# Mutating an antibody Fv against a Fremauxvirus nuclease

Target, a Fremauxvirus nuclease (possibly a single domain): MIENKWVTKVLKPRLKHMFPGCIIMKNDPNDNQGIPDITVVWGGTVAMLEAKKKATAKRQPNQEWYIDHCKHDLSIFAEVVYPENLDEVMDDLYDYFYH

Starting Fv, numbered sequentially along each chain: VH: QVQLVQSGAEVKKPGSSVKVSCKASGGTSNNPIFGWVRQAPGQGLEWVGSVISVIGLTNYARKFQGRVTITADKSSNIAYMELTSLRFEDTAVYYCARLNNQYGPGGVPTSGFPFNVWGQGTTVTVSS VL: QSALTQPPSASGSPGQSVTISCTGTYNDDEYYVGISWYQQHAGKVPKLMIFEASLRPSGVPDRFSGSKSGNTASLTVSGLQAEDEADYYCSSVTPEDLKWVFGGGTKLTVL

All structures and binding effects here were computed, and none was measured in an experiment.

## Heavy V54W + N59I + P109W, light T94V

Predicted binding was far weaker, and the candidate could not be placed reliably on the target. In the starting design, heavy V54 lay against target L74 and I76, and heavy P109 against target W42 and Y98. Tryptophan may have been too bulky for either spot, though the four mutations cannot be judged separately.

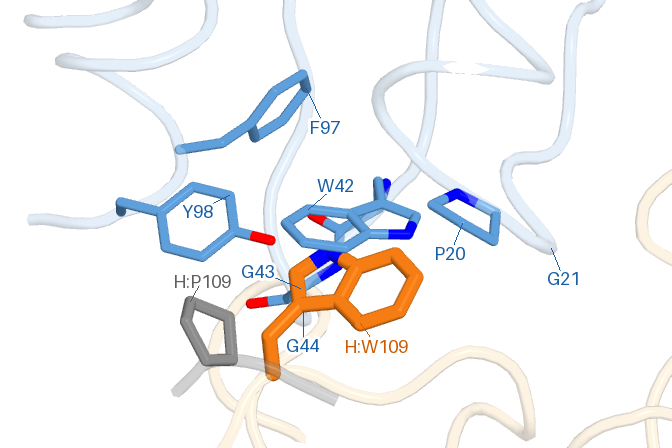
Heavy P109W overlaid on the earlier pose near target W42 and Y98, with the old side chain gray, the new one orange and target residues blue. Dashes in these pictures mark polar contacts in a single prediction; the discussion ignores those that don't recur across predictions.

## Heavy N101H, light V33S + T94L + P95W

This combination was predicted to weaken binding. Heavy H101 hydrogen-bonded to the backbone of target G43 and G44, and light W95 spread across target I24, M25, K26 and I38. But the pose shifted, separating heavy V54 from target L74, heavy L99 from target G44 and heavy F113 from target I23. The new contacts apparently did not make up for the old.

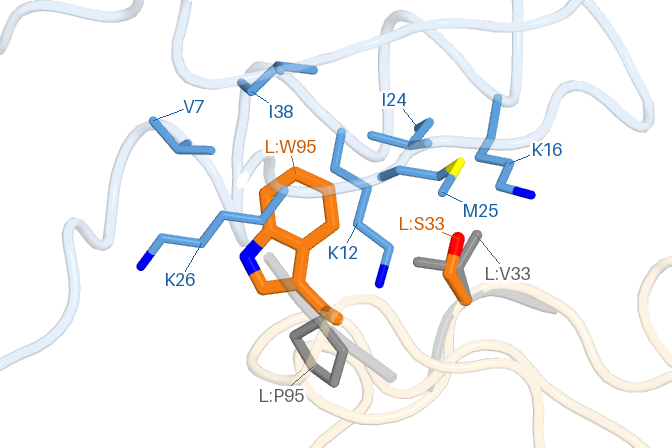
Light P95W + V33S, with the old binder overlaid on the new pose, near target K12, K16, I24 and M25.

## Light L98R

The mutation was a predicted loss and left no dependable pose. Light L98, in CDR-L3, had rested on target I23, M25 and V41. That hydrophobic strand surface probably offers little to compensate for burying arginine's charge.

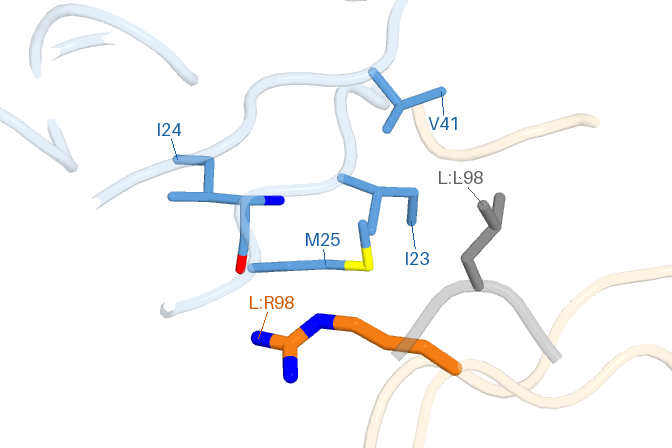
Light L98R overlaid on the earlier pose beside target I23, M25 and V41.

## Heavy L99K, light V33H + T94S + L98V

The candidate was a much poorer predicted binder, with an uncertain pose. It put a charge where heavy L99 had met target G44 and shortened light L98 over the hydrophobic patch. Either could have hurt, as could the mutations at light V33 and T94, which had only grazed the target.

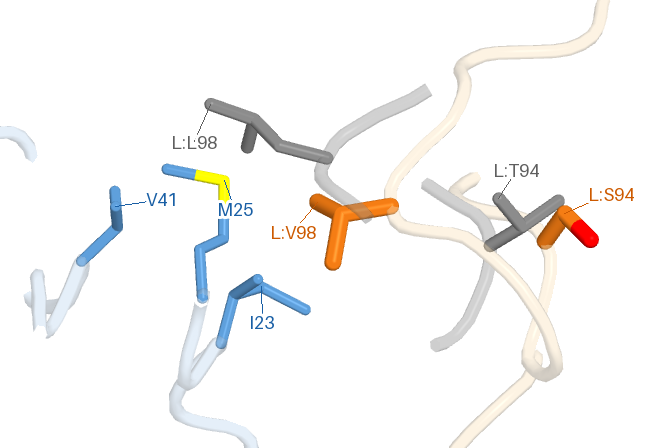
Light L98V + T94S overlaid on the earlier pose near target I23, M25 and V41.

## Heavy I55N + N101F + P109L + F113W

A large predicted loss followed, and no binding mode could be trusted. Heavy I55, which had touched target M48, became polar, while heavy F113 grew larger over target I23 and V41. Lost hydrophobic contact and crowding in CDR-H3 are both plausible causes.

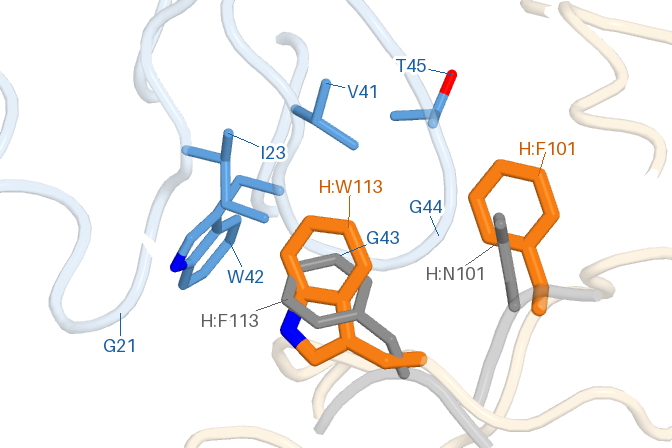
Heavy F113W + N101F with target I23, V41, G43 and G44.

## Heavy I55F + L99E + T110S, light L98F

These mutations were predicted to be very harmful, leaving the pose unresolved. Phenylalanine kept heavy 55 and light 98 hydrophobic but changed their shape, and heavy E99 brought a charge toward target G44. Heavy T110 had bonded to target G43 through its backbone, which serine could in principle still do.

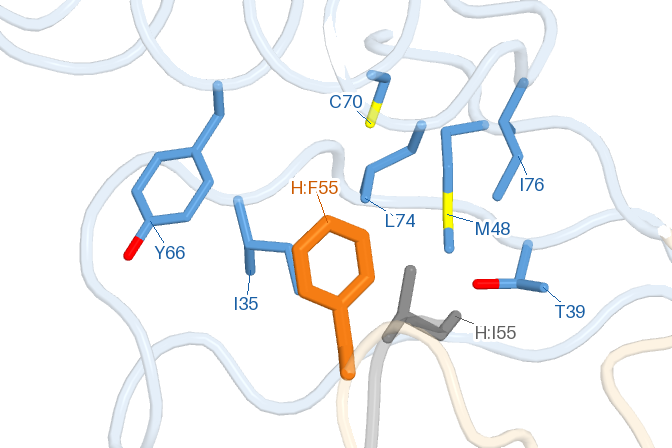
Heavy I55F near target M48, Y66, L74 and I76.

## Heavy V108A

Predicted binding was essentially unchanged. Alanine gave up the valine's contact with target Y98, while light V93 settled against target I23. This CDR-H3 contact seemed dispensable, but the starting design remained the current lead.

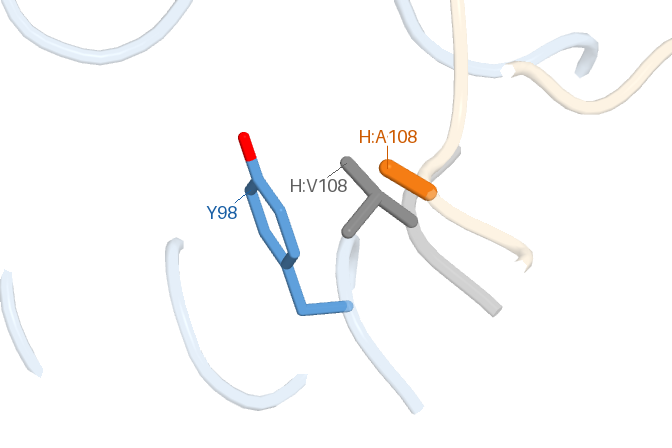
Heavy V108A beside target Y98.

## Heavy L57N

Asparagine here was predicted to weaken binding. Heavy L57, in CDR-H2, had leaned on target M25, whereas N57 met target I35 in a shifted pose. A polar amide is probably a poor substitute for leucine against methionine.

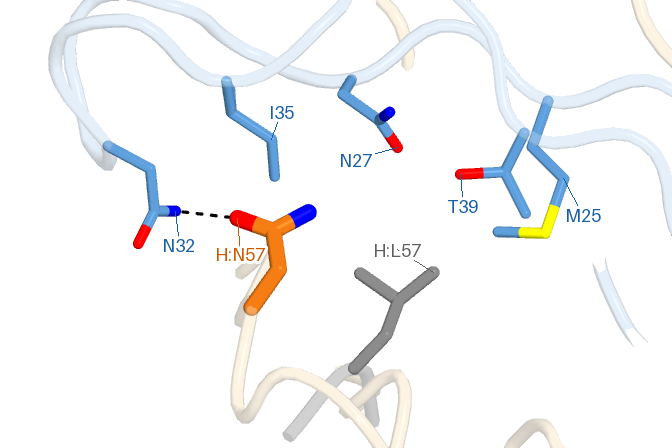
Heavy L57N among target M25, N27, I35 and T39.

## Heavy S111D

This candidate was a poorer predicted binder. Serine had touched target G21 and W42, and aspartate kept only G21. The pose also moved, pulling heavy L99 off target G44 and heavy P109 off target Y98. A larger, negatively charged group may fit badly beside the tryptophan.

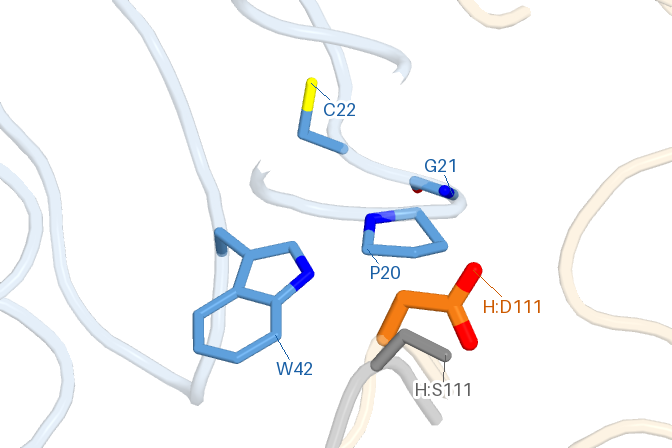
Heavy S111D near target P20, G21 and W42.

## Heavy I33M + I52R + P109D, light V33F

Predicted binding fell sharply, and no convincing complex emerged. Charges replaced heavy I52, which had sat on target V46, and heavy P109, which had sat on target W42 and Y98. Both placed charge against nonpolar partners, a likely but unisolated cause.

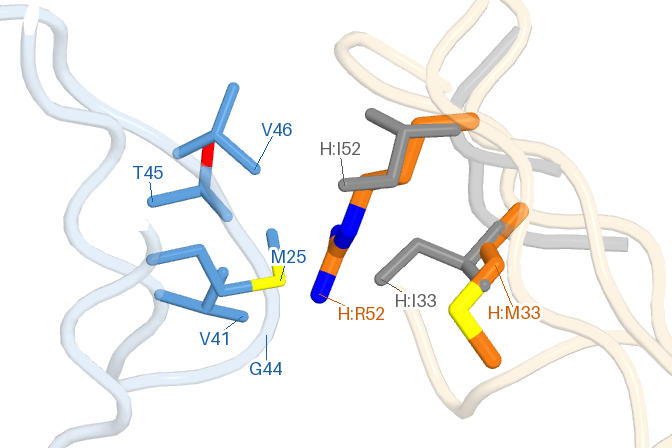
Heavy I52R + I33M overlaid on the earlier pose near target V41, T45 and V46.

## Heavy N101Y + Y103F + P109I + S111T

Together these were predicted to weaken binding greatly, with no reliable pose to inspect. All lay in CDR-H3, where heavy N101, P109 and S111 had lined the target around G44, W42 and Y98. Added bulk or the loss of proline's rigidity may have altered the loop.

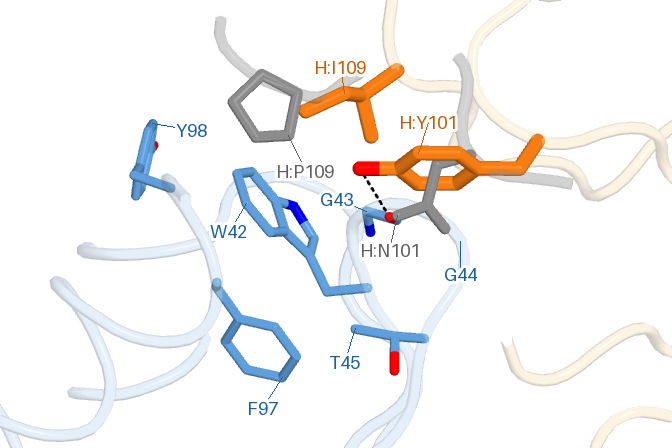
Heavy N101Y + P109I near target W42, G44 and Y98.

## Heavy N101P

Proline was predicted to be harmless. It lay against target G44 just as asparagine had, suggesting that the amide contributed little. The current lead stayed the same.

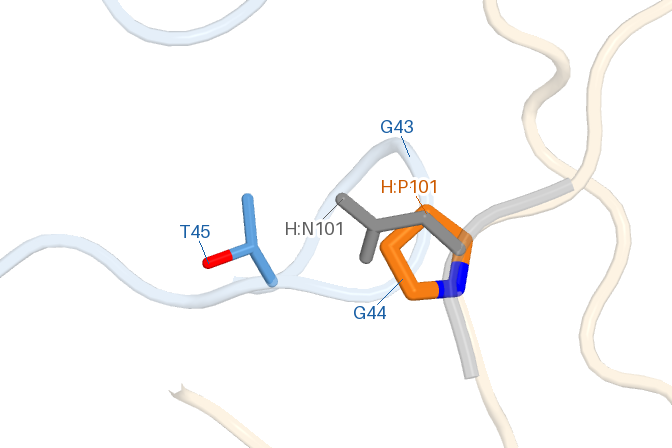
Heavy N101P beside target G43, G44 and T45.

## Heavy N101R

Arginine gave a predicted gain. Where asparagine had rested on target G44, the longer residue hydrogen-bonded to the backbone of target F97, in a helix near the chain's end. Heavy S111 also gained a bond to the backbone of target G21, and light V93 met target I23. Exposed carbonyls at a helix end tend to suit a long, positive side chain, which may explain the result. This candidate became the current lead.

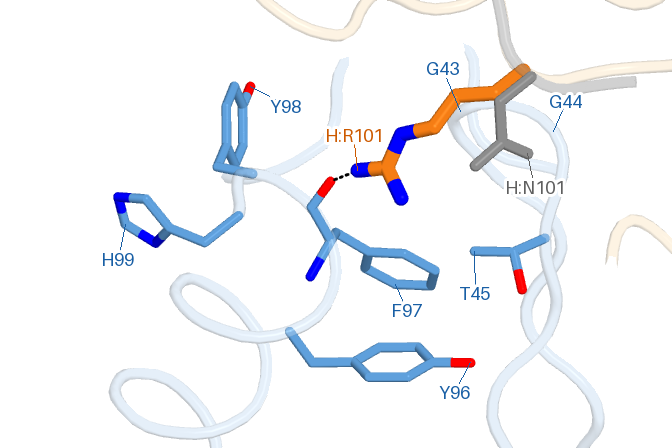
Heavy N101R near target G44, F97 and H99.

## Heavy P32Y

Added to the R101 lead, this mutation made little predicted difference. Proline in CDR-H1 had no consistent partner, while tyrosine reached target T45 and I76. However, heavy S111 lost its bond to target G21, perhaps cancelling any benefit. The mutation was not kept.

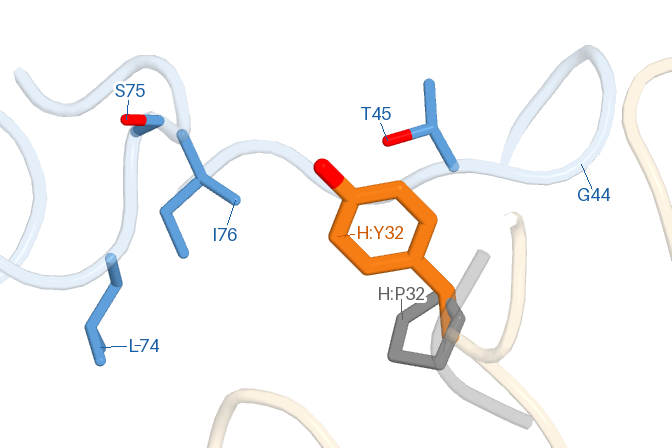
Heavy P32Y beside target T45, L74 and I76.

## Heavy F113N

Predicted binding was weaker. Phenylalanine had covered target I23 and V41, which asparagine only brushed. Heavy L57 also left target T39, its partner in the current lead, and heavy S111 lost its bond to target G21. New hydrogen bonds from heavy R101 to target G43 and light P95 to target I24 apparently could not replace the ring's hydrophobic packing.

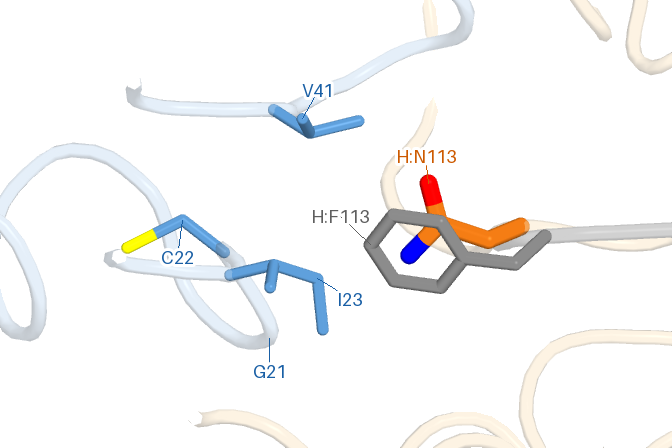
Heavy F113N near target G21, I23 and V41.

## Heavy L57I + N100G + R101P + S111P

The set was predicted to be harmful. The prolines gave up the bonds from heavy R101 to target F97 and from heavy S111 to target P20 and G21. Heavy I57 barely reached target T39, and heavy L99 left target G44, although heavy F113 picked up target W42 and G44. Since proline at 101 had only matched asparagine, undoing the arginine probably accounted for part of the loss.

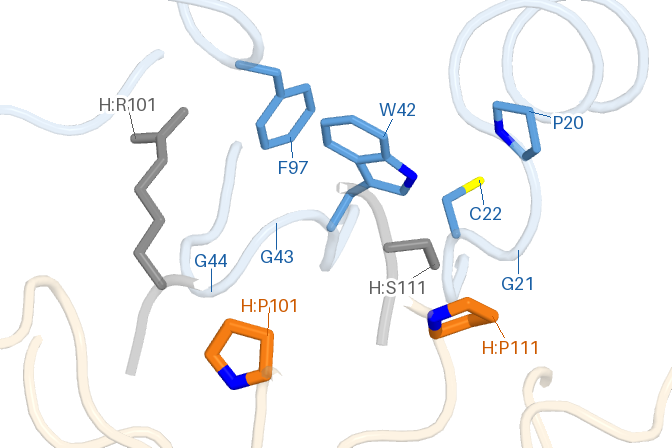
Heavy S111P + R101P near target P20, G21, G44 and F97.

## Heavy R101K + S111G, light T94I + P95S

These mutations were predicted to strengthen binding, and the candidate became the current lead. Heavy K101 stayed loosely near target G43, G44, F97 and H99 without arginine's hydrogen bond, and heavy G111 shed serine's bonds to target P20 and G21. Light I94 and S95 only skimmed target I23, while light L98 regained its starting contact with target V41.

The contacts do not readily explain the gain. Keeping a positive charge at heavy 101 while letting the loops settle differently is one possibility, but no single mutation can be credited.

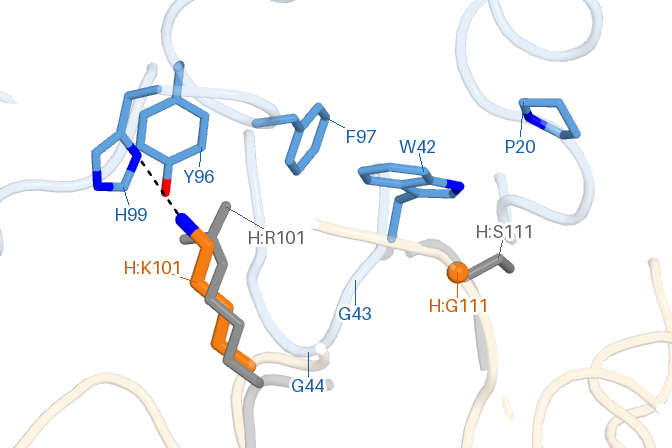
Heavy R101K + S111G near target W42, G43, F97 and H99.

## The resulting design

The best design carried heavy N101K + S111G and light T94I + P95S. It was a far better predicted binder than the start, with a confidently modelled interface.

Final sequence: VH: QVQLVQSGAEVKKPGSSVKVSCKASGGTSNNPIFGWVRQAPGQGLEWVGSVISVIGLTNYARKFQGRVTITADKSSNIAYMELTSLRFEDTAVYYCARLNKQYGPGGVPTGGFPFNVWGQGTTVTVSS VL: QSALTQPPSASGSPGQSVTISCTGTYNDDEYYVGISWYQQHAGKVPKLMIFEASLRPSGVPDRFSGSKSGNTASLTVSGLQAEDEADYYCSSVISEDLKWVFGGGTKLTVL

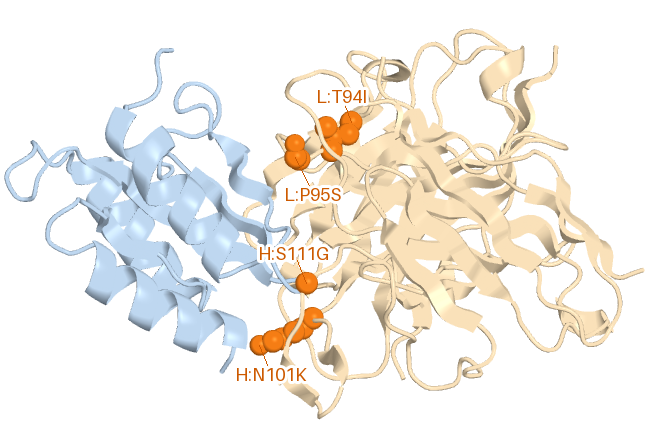
The final complex, with the target pale blue, the binder pale orange and side chains that differ from the start as orange spheres.

## What this target wants from a binder

The predictions favor hydrophobic cover for the target's strands. Heavy F113 and light L98 shared target I23 and V41, with light L98 also on M25 and light V93 on I23. In CDR-H2, heavy I52, V54, I55 and L57 met target V46, L74 and I76, M48, and T39, respectively. Single mutations support keeping an aromatic ring at heavy 113 and leucine at heavy 57 and light 98, since polar or charged replacements weakened predicted binding. Evidence for the other CDR-H2 positions came only from combined mutations.

Around the target's G43–G44 loop and final helix, the models favor a long, positive side chain at heavy 101 and a small, uncharged one at heavy 111. Heavy L99 rested on target G44, heavy Q102 bonded to that residue's backbone, and heavy P109 lay on target Y98. Every candidate replacing L99 or P109 fared much worse, though always alongside other mutations. Heavy 32 and 108 were more forgiving.

The predictions argue against charge on the hydrophobic patch, aspartate at heavy 111, and replacing several packed residues at once. New hydrogen bonds did not rescue candidates that gave up hydrophobic packing, so that packing is the first thing to preserve.